The starting design is a minibinder of 85 residues that rests its second and fourth helices against a mostly helical face of the regulatory protein RecX from Pseudoalteromonas. All structures here are computed, not measured, and each effect comes from comparing how a predictive model rates the interfaces.

The target sequence, possibly a single domain of the protein, is MTEKEQAKLKNYVLWLLSRQEYSKAQIAKKLAARCEDNEFIEKLILWCEDYGFIDDIRYAESFVRRQINKGLGLMRIKNEAYQKGVSADLVQTIVEELEIDWYLQAQSAYNKKFTNTSSSLDFKEKAKRIRYMSYRGFNHEQIEFAMQTSPSNE

The starting binder is GEEAARRFREEARAILREFRPPGRRRIGVQATYAISQALEVEPGMEEAIREVYQEGSPEQQEVVRAAYEAASSLEGLPFDESVLR

On binder helix 2, V29, T32 and Y33 cover a largely nonpolar patch made of target L14, W15, L17, S18 and F53. Around them, binder R25 forms a salt bridge with target E21, Q30 hydrogen bonds to the backbone of target S18, and E40 to target N11. From helix 4, A70, S73 and L74 meet the target's K10, L14, W47 and Y51. Each round makes replacements in the template, the best design so far, and is judged against it.

The first round, A70->D + S73->A, gives a large predicted loss. In the template, A70 lies against target W47 and Y51 while S73 hydrogen bonds to both, but the variant cannot be placed with confidence. A carboxylate pressed against aromatic rings is probably costly, and alanine lacks the serine hydroxyl, so either replacement could be responsible.

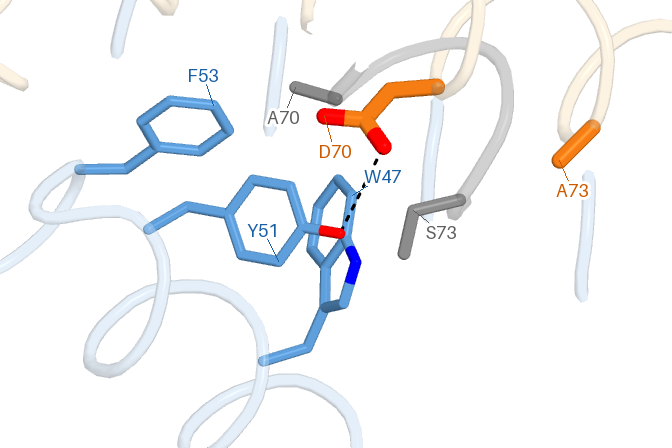
A70->D + S73->A beside target W47, Y51 and F53, with old side chains gray, new ones orange and target residues blue. Each close-up shows one of several predicted models, with close polar atoms joined by dashes; some don't hold up in repeat predictions, and the text doesn't count them.

With Y33->K + Q37->M, predicted binding is essentially unchanged, and the template stays. Lysine touches target L14 and W15 as tyrosine did, presumably through its hydrocarbon stem, and methionine, like glutamine, only grazes target N11. Binder T32 reaches target W47, while the E40 hydrogen bond and some helix 4 packing disappear. An aromatic ring seems dispensable at position 33.

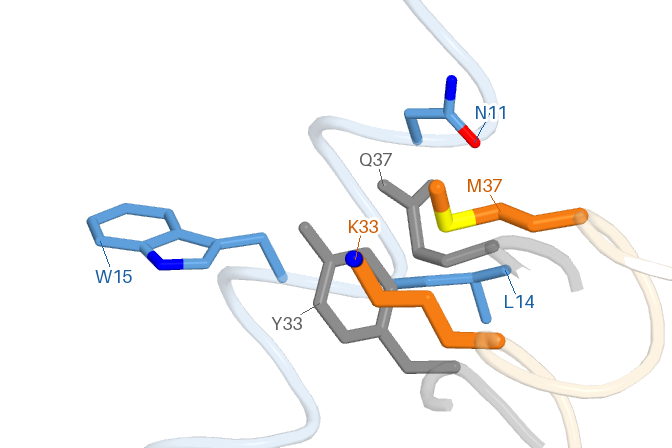
Y33->K + Q37->M near target N11, L14 and W15.

V29->I + E69->K + L74->R underperforms badly in silico. No reliable pose remains for comparison. In the template, V29 sits against target L17, S18 and F53, E69 brushes Y51, and L74 lies among K10, L14 and W47. Arginine would put a positive charge beside the target's lysine, a plausible liability, though the replacements cannot be separated here.

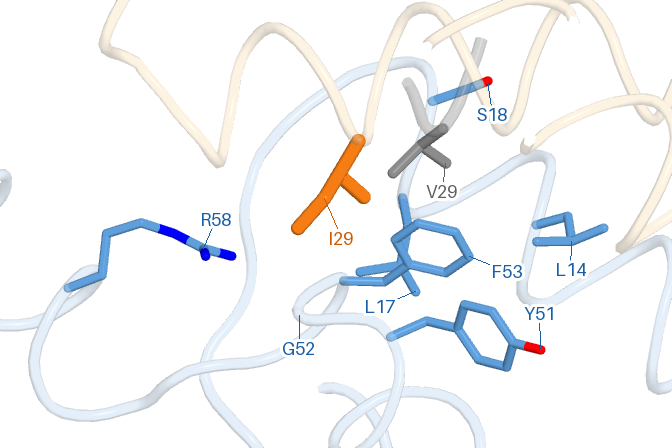
V29->I, with the variant laid onto the earlier pose, near target L14, L17, S18 and F53.

Y33->W + E40->R + L74->I makes a much poorer predicted binder. Tryptophan spreads beyond target L14 and W15 to N11 and S18, but arginine gives up the hydrogen bond to N11, and residue 74 loses its backbone hydrogen bond to target K10. The binder's R25 salt bridge and S73 contacts with target Y51 also go, suggesting that the new side chains shift the whole fit.

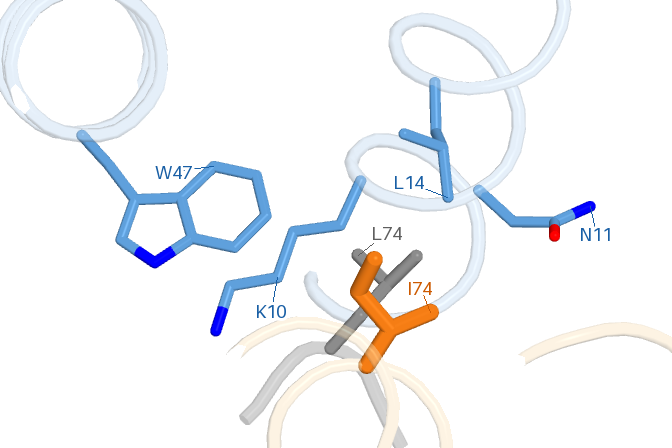
L74->I, with the old binder laid onto the new pose, near target K10, N11, L14 and W47.

For E69->K + A70->V, the result is a predicted loss. Lysine makes no lasting contact, while valine adds target F53 to alanine's partners, W47 and Y51. Binder S36 gains a hydrogen bond to target N11, but S73 loses its bond to W47 and R25 its salt bridge. Extra bulk at 70 may push helix 4 away from the rings.

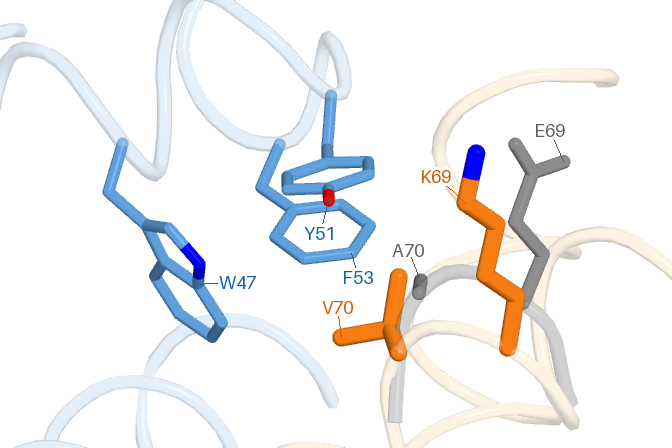
A70->V + E69->K beside target W47, Y51 and F53.

Next, Q30->L + E69->I + A70->L brings a steep predicted loss. The model finds no convincing pose. Leucine at 30 cannot reproduce glutamine's hydrogen bond to the backbone of target S18, and leucine at 70 may crowd W47 and Y51. Making the surface greasier is evidently not enough.

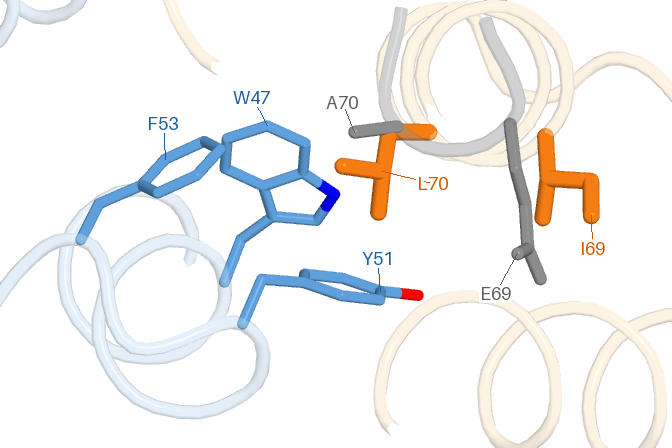
A70->L + E69->I beside target W47, Y51 and F53.

Y33->L + S36->T + S57->T outperforms the template in silico, and all three replacements are carried forward. Leucine keeps target L14 and W15 and adds N11, while threonine at 36 settles against L14, which serine only skimmed. Loop residue 57 stays clear of the target. Elsewhere, binder R26 reaches target S18 and L74 leaves L14. Compact nonpolar groups probably fit well around target L14, although no single replacement can take the credit.

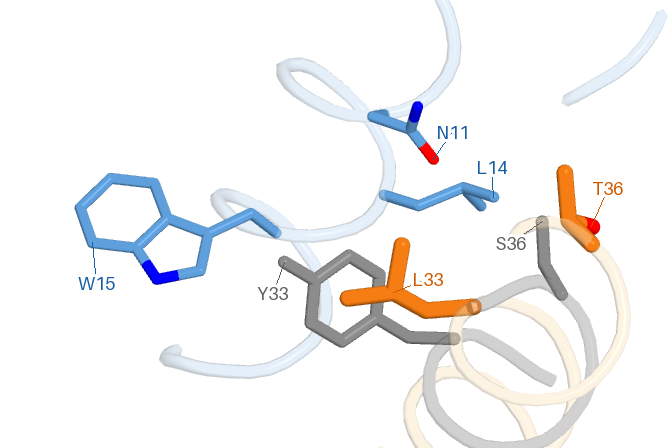
Y33->L + S36->T near target N11, L14 and W15.

R26->H + L74->K yields a poorer predicted binder. Histidine loses arginine's contact with target S18, and lysine abandons both the packing against target K10 and W47 and the backbone hydrogen bond. Binder A71 takes over the bond to K10, but S73 parts from target Y51. Repulsion between the lysines may contribute to this rearrangement.

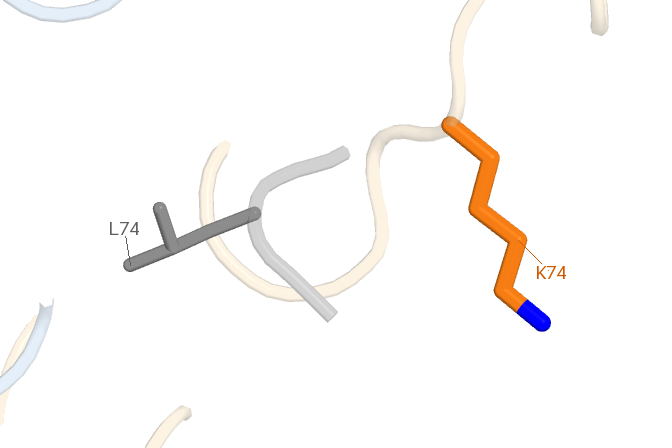
L74->K, with the old binder laid onto the new pose and no target residue near enough to draw.

After R25->M + A70->S + L74->F, the predicted loss is severe. Arginine had a salt bridge with target E21 and a hydrogen bond to the L17 backbone, whereas methionine lies against G52, F53 and R58. Serine keeps only target Y51, and phenylalanine reaches L44 but forfeits the backbone bond to K10. Removing a positive charge near target R58 apparently does not make up for the lost contacts.

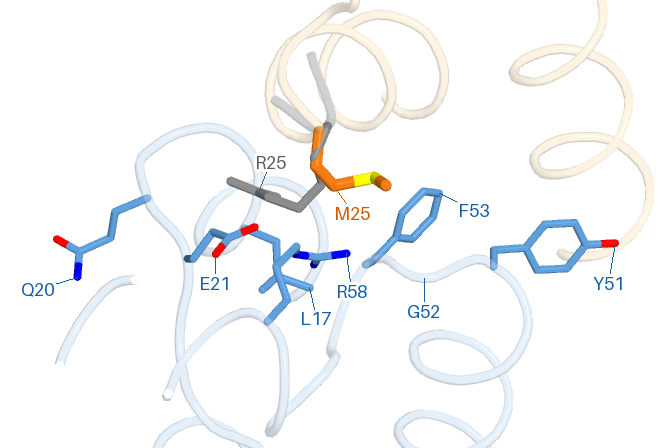
R25->M near target L17, E21, G52, F53 and R58.

E40->K + A70->Q + E75->D also underperforms heavily in silico. Its position on the target is uncertain. Lysine replaces an acid that hydrogen bonds to target N11, glutamine brings a long polar chain to W47 and Y51, and aspartate shortens a side chain that only just reaches K10. Crowding at 70 would agree with earlier rounds, but the charge reversal may matter too.

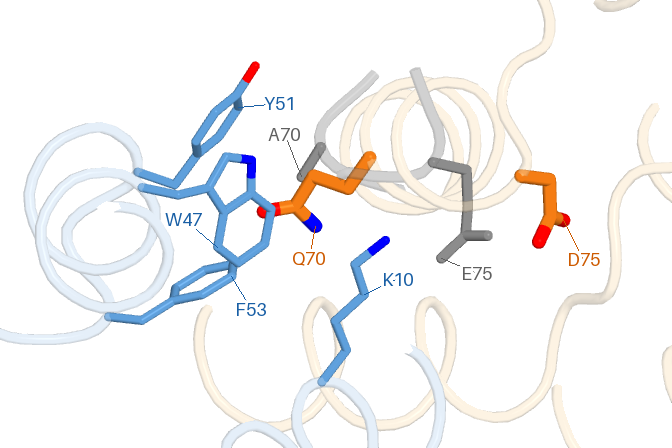
A70->Q + E75->D, with the variant laid onto the earlier pose, near target K10, W47, Y51 and F53.

The pair L33->D + S73->A produces a far poorer predicted binder. Again no dependable pose emerges. Aspartate puts a charge where leucine met target L14 and W15, without the long stem that may have made lysine tolerable. Alanine once more removes the hydroxyl that bonds to target W47 and Y51.

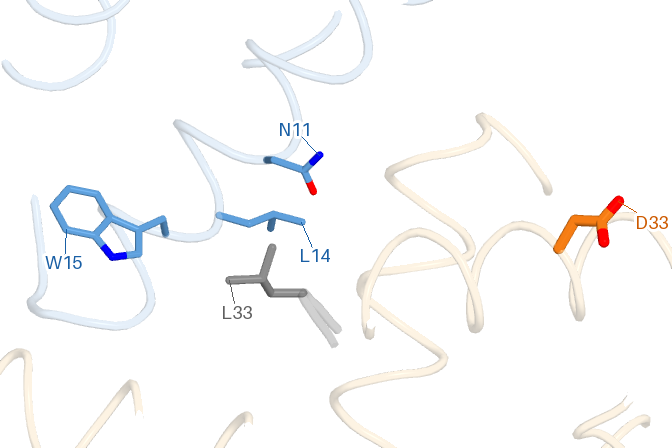
L33->D, with the variant laid onto the earlier pose, near target N11, L14 and W15.

G23->V + V29->I gives a predicted gain, and both replacements enter the template. Isoleucine touches the same target residues as valine, L14, L17, S18 and F53, and loop residue 23 stays off the interface. Binder R25 and Q30 even lose some contacts, so the contacts alone do not explain the result. Isoleucine may fill the patch more fully, or valine may stiffen the loop. The earlier loss involving V29->I now seems more likely due to E69->K or L74->R.

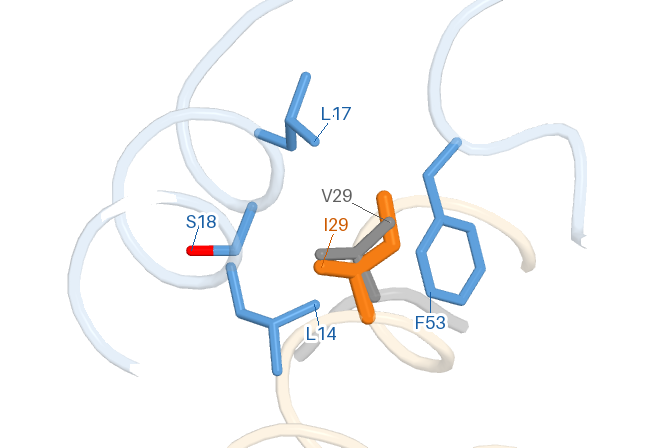
V29->I near target L14, L17, S18 and F53.

L33->M + E40->Y underperforms in silico. Methionine retains target N11, L14 and W15, and tyrosine touches A7 as glutamate now does. Binder Q37 even gains a hydrogen bond to target N11, so the contacts offer no clear cause. Methionine's flexibility, or the removal of an acid near target K10, might be involved.

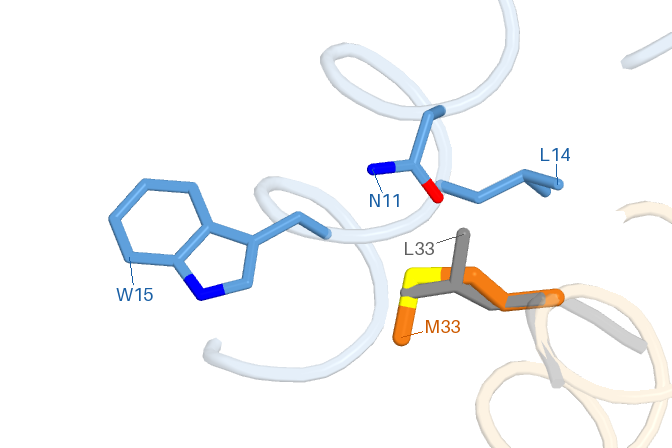
L33->M near target N11, L14 and W15.

With R26->S + T32->E + Q37->L comes a large predicted loss. The complex is too uncertain to read. In the template, R26 hardly reaches target S18 and Q37 rests against N11, whereas T32 sits on L14 and F53. Burying glutamate against that nonpolar pair is the likeliest problem, though it is not tested alone.

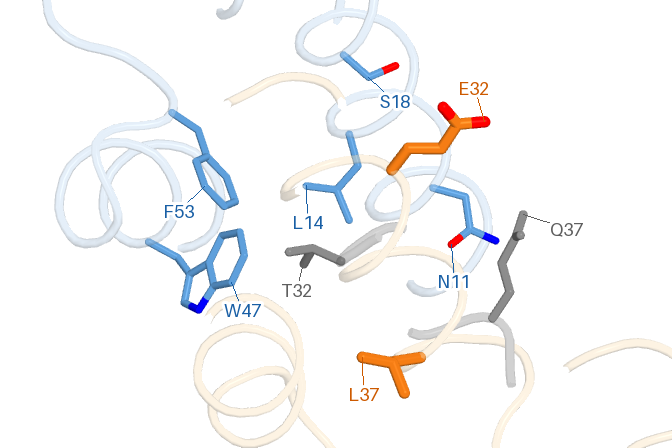
T32->E + Q37->L, with the variant laid onto the earlier pose, near target N11, L14 and F53.

S73->D + L74->M + E75->K is a poorer predicted binder than the template. Aspartate keeps the hydrogen bond to target Y51 but not to W47. Methionine extends to target F40 and L44 while losing the backbone bond to K10, and lysine breaks the salt bridge that E75 now makes with K10. Binder E40 pairs with that target lysine instead, apparently without compensating.

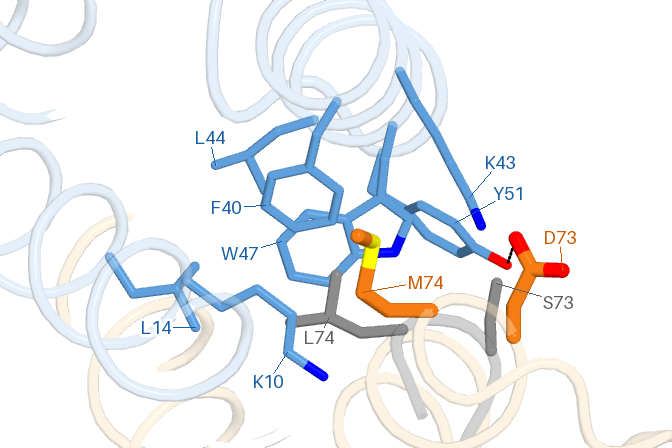
L74->M + S73->D near target K10, F40, L44, W47 and Y51.

G1->S + I29->V + T36->S leads to a predicted loss. Residue 1 lies away from the target, valine keeps isoleucine's partners, and serine loses threonine's faint contact with target N11 and L14. Binder R25 recovers its bond to the target L17 backbone, but E40 leaves target A7 and the E75 salt bridge breaks. The result is consistent with the extra carbons at 29 and 36 helping, without isolating either.

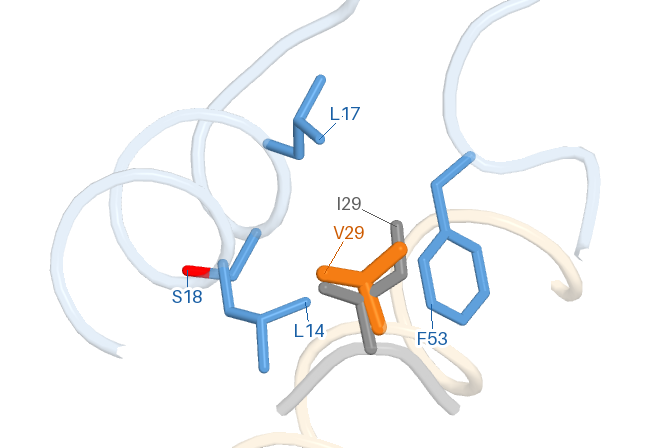
I29->V near target L14, L17, S18 and F53.

The best design overall carries G23->V + V29->I + Y33->L + S36->T + S57->T. It is a far better predicted binder than the start, and its interface is modelled with confidence.

Its sequence is GEEAARRFREEARAILREFRPPVRRRIGIQATLAITQALEVEPGMEEAIREVYQEGTPEQQEVVRAAYEAASSLEGLPFDESVLR

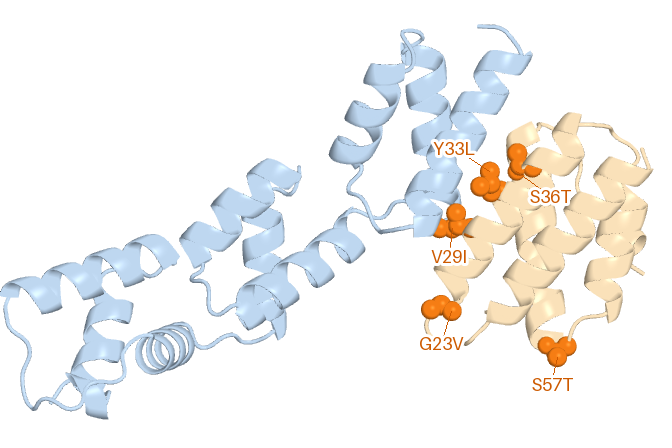
The final complex, with the target pale blue, the binder pale orange and side chains that differ from the start as orange spheres.

Since the replacements all come in groups, preferences at single positions remain inferences. On binder helix 2, the predictions favor medium, branched side chains over the target's L14, W15, L17 and F53: isoleucine at 29, leucine at 33, and threonine at 32 and 36. At the edges they favor keeping binder R25 for its salt bridge with target E21, and glutamates at 40 and 75 near target K10.

On helix 4, the predictions favor a close fit to target W47 and Y51, with a small alanine at 70, a hydrogen-bonding serine at 73, and leucine at 74, whose backbone bonds to target K10. Every variant altering one of these positions is a predicted loss. The models argue against added bulk at 70, acids at 32, 33 or 70, and positive charges at 40, 74 or 75. They also caution against side chains that touch more of the target while disturbing the hydrogen bonds and salt bridges around them.